# Mutations at a nanobody interface with ATG12B

The target is the ubiquitin-like protein ATG12B from Streptophyta.

Target sequence: MATESPNSVQKIVVHLRATGGAPILKQSKFKVSGSDKFANVIDFLRRQLHSDSLFVYVNSAFSPNPDESVIDLYNNFGFDGKLVVNYACSMAWG

Starting nanobody, numbered sequentially along the chain: DVQLQASGGGSVQAGGSLRLSCVASQNISSFSGHGWYRQVPGSQRERVALIHNGRTHYAGSVEGRFTISRDNAKNSIYLQMNNLKPEDSAVYYCRAVRNRPYWGQGTQVTVSS

In silico complex, binder last:
Amino acid sequence: MATESPNSVQKIVVHLRATGGAPILKQSKFKVSGSDKFANVIDFLRRQLHSDSLFVYVNSAFSPNPDESVIDLYNNFGFDGKLVVNYACSMAWG
Amino acid sequence: DVQLQASGGGSVQAGGSLRLSCVASQNISSFSGHGWYRQVPGSQRERVALIHNGRTHYAGSVEGRFTISRDNAKNSIYLQMNNLKPEDSAVYYCRAVRNRPYWGQGTQVTVSS
């Protein structure tokens, strides 16, 4: 059986999905390097939303550690080359 | 190379319990995630339970009934399945994630009403 070894730098499509009434981004899908930290996704969202009130999570309510790699999150929580990342600017956070 | 051996499947009546086991060929502390998936013929595998960096996640259909756990001393991951229903019948696969996902062979669970 022939095995293709992927390049060590794998690109992951991150799909940013607004929840809790947060603003819908004009461009919601981005390719990021799998070696990028999740902090890069958080920082991008913070800049786009101009808000310090930001909650970012995967699955139903899991907020990943900013130091986790995108590829690890994809391998554990992703589907079909895509990692869905939800965001909210909820004041109910406190 | 990573090898995973799943066992503990069988037949049980609805309301019963089973405990699945998965033994890894390598130290389970080297993996970022361990999980159990299940598959009914003709469908895609679905995630049932996951431990990711010490935190557990469950499918809504099994939450409160199934418990995933680790035993580092036995290099094993378990799925305790309580209050089993006929719709839980499937082939169950264990999975471990390090640089990529690795799969074990399946173990059949059959729940009769």
């Amino acid at each position: 059986m022939a095995t293709e070894s992927p390049n060590s730098v794998q690109k992951i499509v991150v799909h940013l999905r607004a929840t809790g009434g947060a603003p819908i981004l004009k461009q919601s899908k981005f390719k990021v390097s799998g070696s990028d930290k999740f902090a890069n996704v958080i920082d991008f969202l913070r800049r786009q939303l101009h808000s310090d009130s930001l909650f970012v999570y995967v699955n139903s309510a899991f907020s990943p550690n900013p130091d986790e790699s995108v590829i690890d999150l994809y391998n554990n929580f992703g589907f079909d080359g895509k990692l869905v990342v939800n965001y909210a600017c909820s004041m109910a956070w406190g | 190379d990573v090898q995973l051996q799943a066992s503990g499947g069988g037949s049980v009546q609805a309301g019963g319990s089973l405990r699945l086991s998965c033994v890894a060929s390598q130290n389970i502390s080297s993996f970022s995630g361990h999980g159990w998936y299940r598959q009914v013929p003709g469908s895609q595998r679905e995630r049932v339970a996951l431990i990711h960096n010490g935190r557990t996640h469950y499918a809504g259909s099994v939450e409160g009934r199934f418990t995933i756990s680790r035993d580092n001393a036995k290099n094993s991951i378990y799925l305790q399945m309580n209050n089993l229903k006929p719709e839980d019948s499937a082939v169950y696969y264990c999975r471990a994630v390090r640089n990529r996902p690795y799969w074990g062979q399946g173990t059949q669970v059959t729940v009769s009403s």

All structures and all verdicts on binding below are computed; nothing was measured in the lab.

## 1. Phenylalanine in place of Leu50

The first step puts phenylalanine in place of Leu50, in the binder's CDR2. The mutant far underperforms the starting design in silico, so the start remains the current lead. Leu50 lies against the target's Phe77. With phenylalanine, the model no longer places the binder confidently, leaving no new contacts to read. The larger ring may be too big for this spot, though that is an inference.

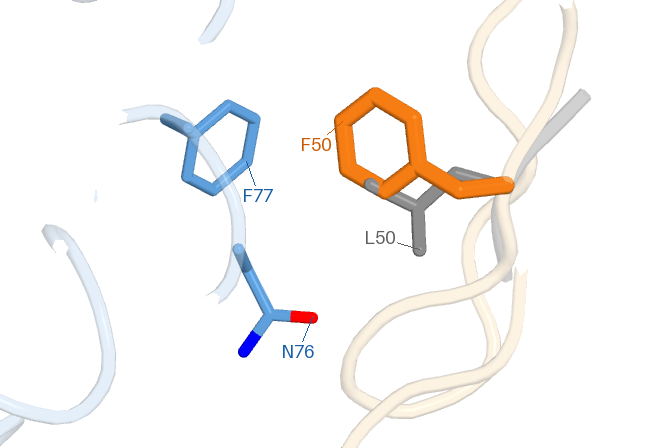
Phenylalanine in place of Leu50, with the old side chain gray, the new one orange, and the target's Asn76 and Phe77 blue. Each close-up shows one of several predicted models, with close polar atoms joined by dashes; the text goes by what most predictions agree on, which may be fewer bonds.

## 2. Asparagine in place of Gly33, valine in place of His52

This step pairs asparagine in place of Gly33 (CDR1) with valine in place of His52 (CDR2). In silico the pair falls far short of the current lead and is dropped. His52 touches the target's Phe62, Asn76 and Phe77 and hydrogen-bonds to Glu68 and Asp72; Gly33 only grazes Asn76. No reliable pose survives. Valine is small and apolar, so it cannot make those hydrogen bonds, a likely part of the loss, but the two mutations are not separated.

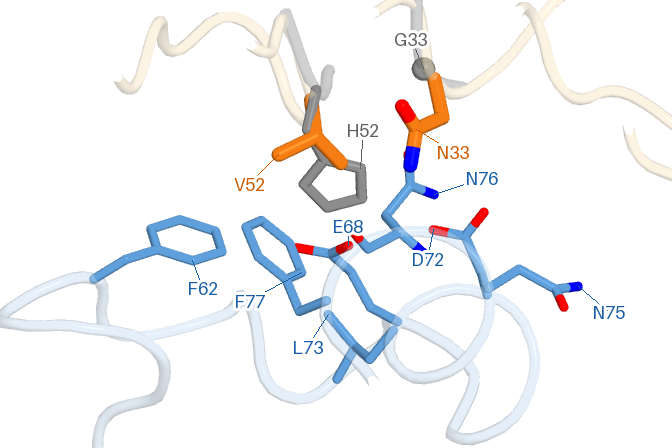
Valine in place of His52 and asparagine in place of Gly33, laid onto the earlier design's pose, near the target's Phe62, Glu68, Asp72 and Phe77.

## 3. Asparagine in place of Gly33, tyrosine in place of His57

Asparagine again replaces Gly33, now with tyrosine in place of His57, another CDR2 residue. The double mutant far underperforms in silico, and the current lead is unchanged. His57 sits against the target's Phe62 and Phe77. Tyrosine is also aromatic, yet the predicted placement is lost. Its extra bulk could be to blame, but so could Asn33, and the contacts cannot decide between them.

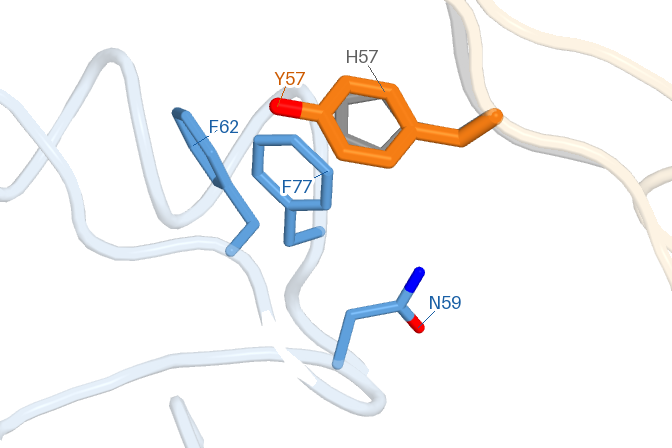
Tyrosine in place of His57, laid onto the earlier design's pose, near the target's Asn59, Phe62 and Phe77.

## 4. Asparagine in place of Ser32

Here asparagine takes the place of Ser32 in CDR1, as a single mutation. It underperforms the current lead in silico, by a plain margin rather than a large one, and is not kept. Ser32 hydrogen-bonds to the target's Asp72 and Asn76. Asparagine is polar too and could in principle do the same, but the model gives it no dependable pose. The contacts do not explain why.

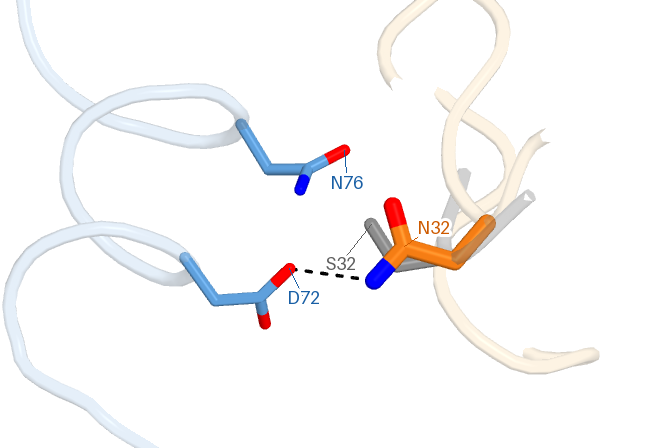
Asparagine in place of Ser32, near the target's Asp72 and Asn76.

## 5. Glycine in place of Arg95

Glycine replaces Arg95, in CDR3. On its own, this mutation far underperforms the current lead in silico, and Arg95 stays. The arginine side chain hydrogen-bonds to the backbone of the target's Asn75. Glycine has no side chain with which to replace that bond, which probably contributes to the loss of a confident placement.

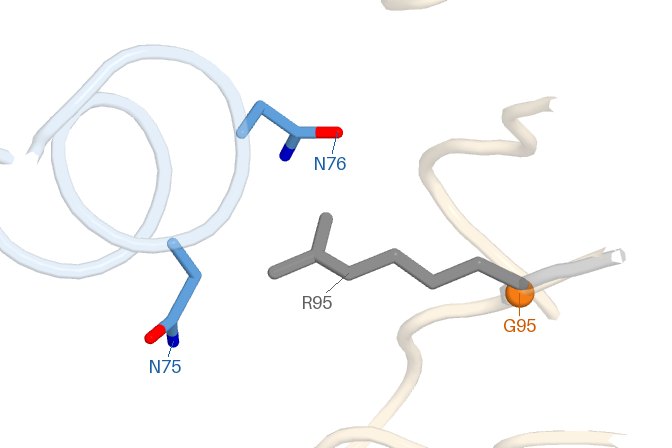
Glycine in place of Arg95, laid onto the earlier design's pose, near the target's Asn75 and Asn76.

## 6. Phenylalanine in place of His52, aspartate in place of His57

Both CDR2 histidines change: phenylalanine in place of His52 and aspartate in place of His57. The pair outperforms the current lead in silico and becomes the new one.

Phe52 gives up the histidine's hydrogen bonds to the target's Glu68 and Asp72, but lies against both, along with Phe62, Leu73, Asn76 and Phe77. Asp57 leaves Phe77, keeps Phe62 and hydrogen-bonds to Asn59. Nearby, the binder's Arg55 gains a salt bridge with Glu68 and hydrogen bonds to Asn65 and the backbone of Ser63. Ser32 loses its bond to Asp72, and Arg47 its bond to the backbone of Asn76. The wide apolar contact of Phe52 plausibly helps, but the two mutations share the credit.

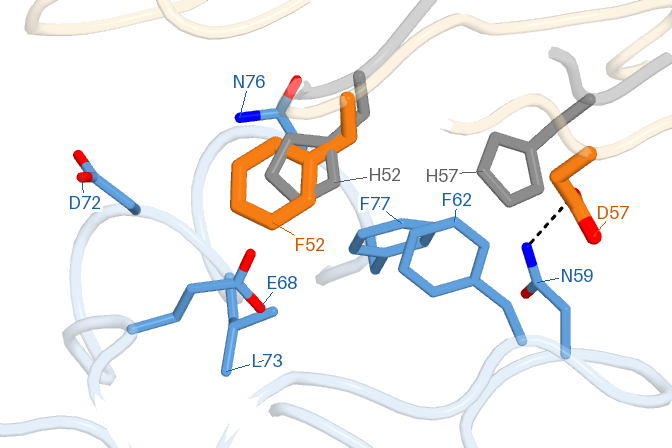
Phenylalanine in place of His52 and aspartate in place of His57, near the target's Asn59, Phe62, Glu68, Asp72 and Phe77.

## 7. Asparagine in place of Ser32, glycine in place of Asn99

Asparagine returns in place of Ser32, this time with glycine in place of Asn99 in CDR3. Together they outperform the current lead in silico, and both are carried forward. Ser32 was bonded to the target's Asn76; Asn32 hydrogen-bonds to Asp72 instead. Residue 99 holds its hydrogen bond to Asn75 through its own backbone, which likely explains why glycine can keep it. Asp57 also comes to rest against Phe77. Asn32 fared worse alone in the starting design, so its value seems to depend on its surroundings.

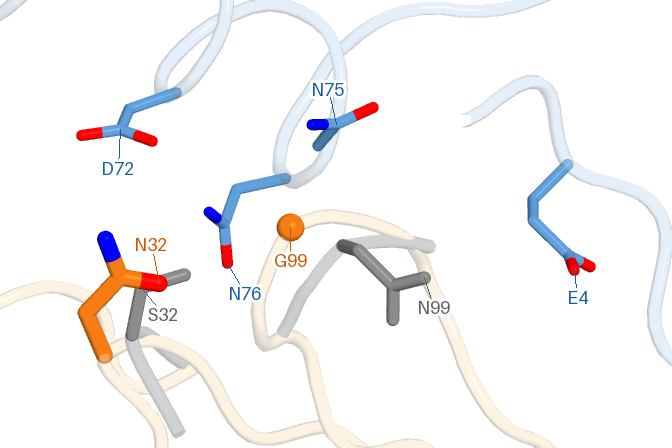
Asparagine in place of Ser32 and glycine in place of Asn99, near the target's Glu4, Asp72, Asn75 and Asn76.

## 8. Tyrosine in place of Leu50, asparagine in place of Arg55

This step joins two CDR2 mutations, tyrosine in place of Leu50 and asparagine in place of Arg55. The result far underperforms the current lead in silico. Tyr50 actually gains contacts, reaching the target's Phe62 and Asn76 as well as Phe77, with hydrogen bonds to Asn76 and its backbone. Asn55 keeps only Phe62, losing Ser63, Asn65 and the salt bridge with Glu68, while Phe52 draws away from Glu68 and Asp72. Asparagine is uncharged and cannot restore the salt bridge, a probable cost, though Tyr50 may share the blame.

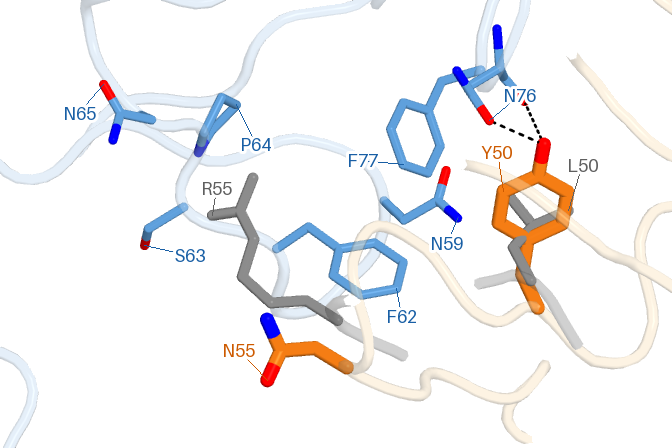
Tyrosine in place of Leu50 and asparagine in place of Arg55, near the target's Phe62, Ser63, Asn65, Asn76 and Phe77.

## 9. Tyrosine in place of Phe52, asparagine in place of Arg100

Tyrosine replaces Phe52 in CDR2 while asparagine replaces Arg100 in CDR3. In silico this pair, too, is far behind the current lead, which stands. Tyr52 adds a hydrogen bond to the target's Glu68 and keeps most of the old surface, but loses Asp72. Arg100 had a salt bridge with the target's Glu4; uncharged Asn100 cannot form one and has no lasting contact. That loss may matter, but the step does not isolate it from the change at 52.

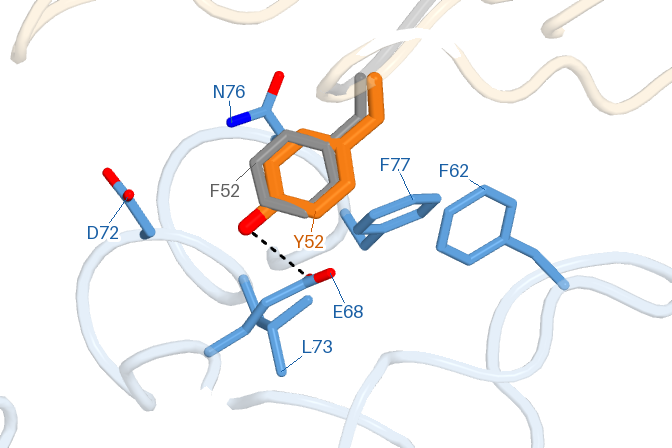
Tyrosine in place of Phe52, near the target's Phe62, Glu68, Asp72, Leu73, Asn76 and Phe77.

## 10. Methionine in place of Ile51, histidine in place of Arg55

Methionine in place of Ile51 is combined with histidine in place of Arg55, both in CDR2. The double mutant far underperforms in silico, and neither change is kept. Residue 51 only brushes the target's Asn76 before and after. His55 lies against Phe62 and Phe77, but the arginine's links to Ser63, Asn65 and Glu68 are gone, and Asp57 no longer rests on Asn59 or Phe62. The shorter side chain at 55 is the likelier cause, judging by contacts alone.

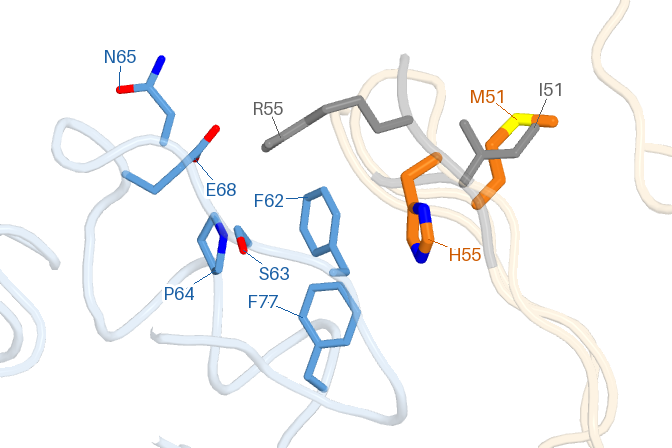
Histidine in place of Arg55 and methionine in place of Ile51, near the target's Phe62, Ser63, Asn65, Glu68 and Phe77.

## 11. Lysine in place of Leu50, arginine in place of Gly99

Lysine goes in place of Leu50 and arginine in place of Gly99. This combination is far weaker than the current lead in silico and is set aside. Leu50 touches the target's Phe77, and the backbone of Gly99 hydrogen-bonds to Asn75. The model finds no trustworthy pose for the mutant. A charged lysine is a poor match for the apolar contact with Phe77, which may contribute; the effect of Arg99 cannot be separated.

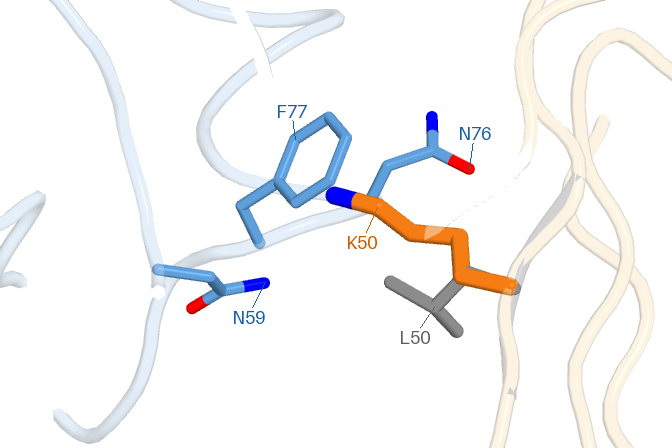
Lysine in place of Leu50, laid onto the earlier design's pose, near the target's Asn59, Asn76 and Phe77.

## 12. Proline in place of Gly33, histidine in place of Arg55

Proline in place of Gly33 accompanies histidine in place of Arg55. The pair far underperforms the current lead in silico. Pro33 rests on the target's Asn76, but the whole binder moves, and His55 keeps no lasting contact. Asn32 loses Asp72, and Phe52 loses Glu68 and Asp72. New contacts, including Arg45 against Phe79, do not make up for this. Neutral or weakly charged histidine is a doubtful substitute for arginine near Glu68, but proline may equally have caused the shift.

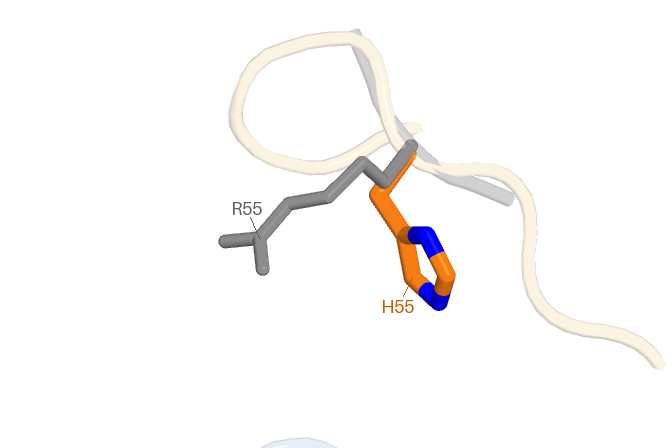
Histidine in place of Arg55, with the old binder laid onto the new pose; no target residue is close enough to be drawn.

## 13. Isoleucine in place of Leu50

Isoleucine replaces Leu50, alone. It outperforms the current lead in silico and takes its place. Both side chains are apolar, equal in size and set against the target's Phe77, so the listed contacts do not explain the gain. A slightly better fit of the branched side chain is possible, but unproven.

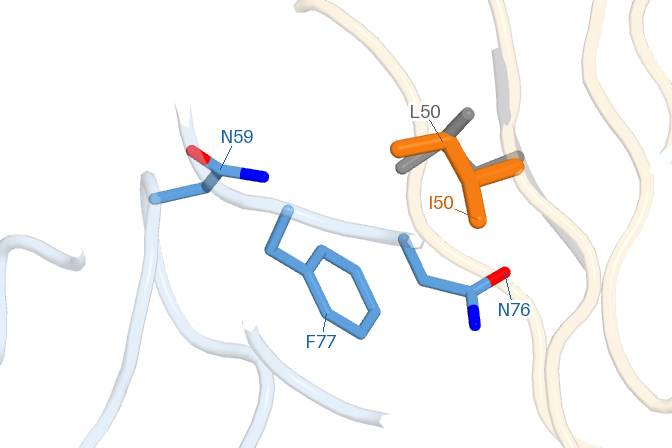
Isoleucine in place of Leu50, near the target's Asn59, Asn76 and Phe77.

## 14. Proline in place of Gly33, lysine in place of Arg95

Proline again replaces Gly33, with lysine in place of Arg95. In silico the mutant lands far below the current lead, and both residues revert. Arg95 hydrogen-bonds to the backbone of the target's Asn75 and Asn76. Lysine keeps the positive charge, yet the confident pose disappears. Charge alone may therefore not be enough at 95, unless proline is responsible.

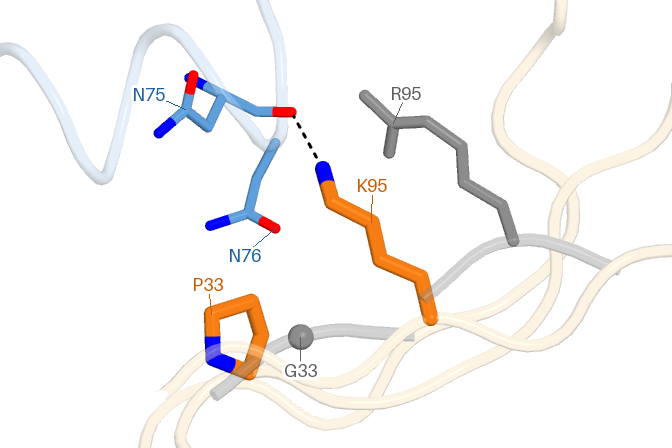
Lysine in place of Arg95 and proline in place of Gly33, near the target's Asn75 and Asn76.

## 15. Tyrosine in place of Phe52, tryptophan in place of Arg55

Tyrosine in place of Phe52 now comes with tryptophan in place of Arg55. Once more the mutant far underperforms in silico, leaving the current lead as it was. Phe52 has its broad contact with the target, and Arg55 its salt bridge with Glu68 and bonds to Ser63 and Asn65. None of these can be traced in the mutant, whose placement is uncertain. Tryptophan is uncharged and cannot pair with Glu68, a plausible part of the loss.

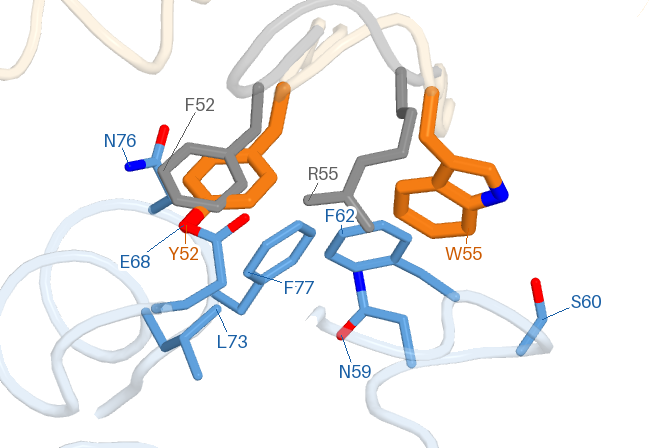
Tyrosine in place of Phe52 and tryptophan in place of Arg55, near the target's Phe62, Glu68, Leu73, Asn76 and Phe77.

## 16. Leucine in place of Phe52

Leucine takes the place of Phe52, with nothing else altered. It far underperforms the current lead in silico, and Phe52 is retained. Leu52 still meets the target's Phe62 and Asn76 but loses Glu68, Asp72, Leu73 and Phe77. Arg95 also drops its bond to the backbone of Asn76. New hydrogen bonds from Arg47 to Asn59 and from Asp57 to the backbone of Ser60 do not compensate. Leucine is apolar but smaller and not aromatic, so it probably covers too little of this surface.

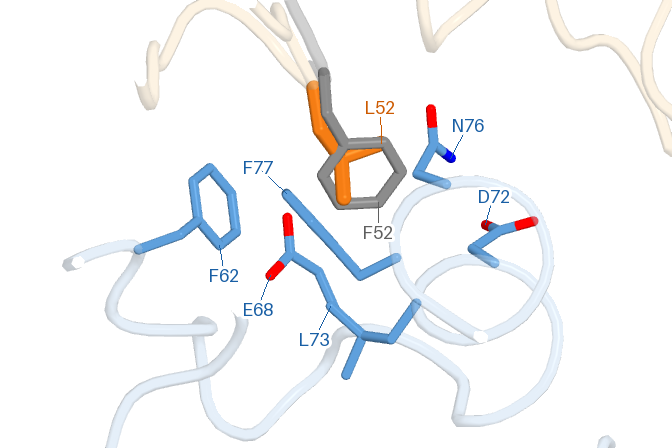
Leucine in place of Phe52, near the target's Phe62, Glu68, Asp72, Leu73, Asn76 and Phe77.

## The best design

The best design overall is the one reached at step 13. It carries Asn32, Ile50, Phe52, Asp57 and Gly99, and far outperforms the starting nanobody in silico.

Final sequence: DVQLQASGGGSVQAGGSLRLSCVASQNISSFNGHGWYRQVPGSQRERVAIIFNGRTDYAGSVEGRFTISRDNAKNSIYLQMNNLKPEDSAVYYCRAVRGRPYWGQGTQVTVSS

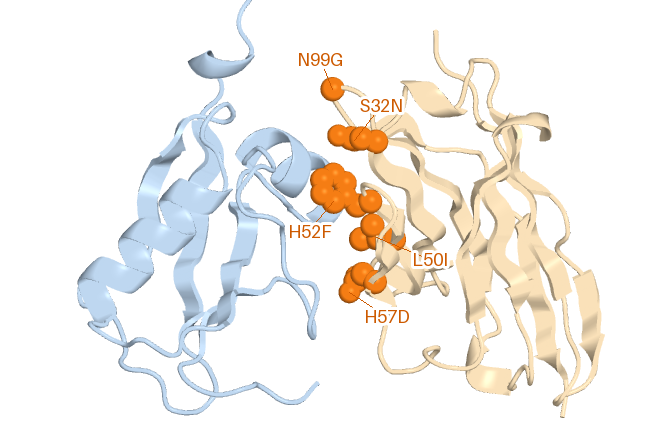
The whole final complex, with the target pale blue, the binder pale orange, and the side chains that differ from the start shown as orange spheres.

## What this target wants from a binder

The predictions favor a broad aromatic, apolar side chain at binder position 52, spread over the target's Phe62, Leu73 and Phe77. Leucine alone is too little there; tyrosine fails twice, but always with a partner mutation. Position 50, facing Phe77, favors a compact aliphatic residue, isoleucine over leucine. Phenylalanine fails there alone, and tyrosine and lysine fail in pairs.

Around this apolar center, polar and charged partners matter. Arginine at 55 is favored for reaching Glu68, Asn65 and Ser63; asparagine, histidine and tryptophan all do worse, though never tested singly. Arginine at 95 suits the backbone of Asn75 and Asn76: glycine clearly fails, lysine less conclusively. Aspartate at 57, near Asn59, and the pair Asn32 and Gly99 belong to winning combinations, so their separate worth is unknown.

The predictions advise against bulk or charge at 50, and against giving up arginine at 55 or 95. Gly33 is best left alone, with some doubt, since asparagine and proline there were only ever tried alongside other mutations. New contacts elsewhere are no guarantee: several losing designs gain hydrogen bonds while giving up part of this core.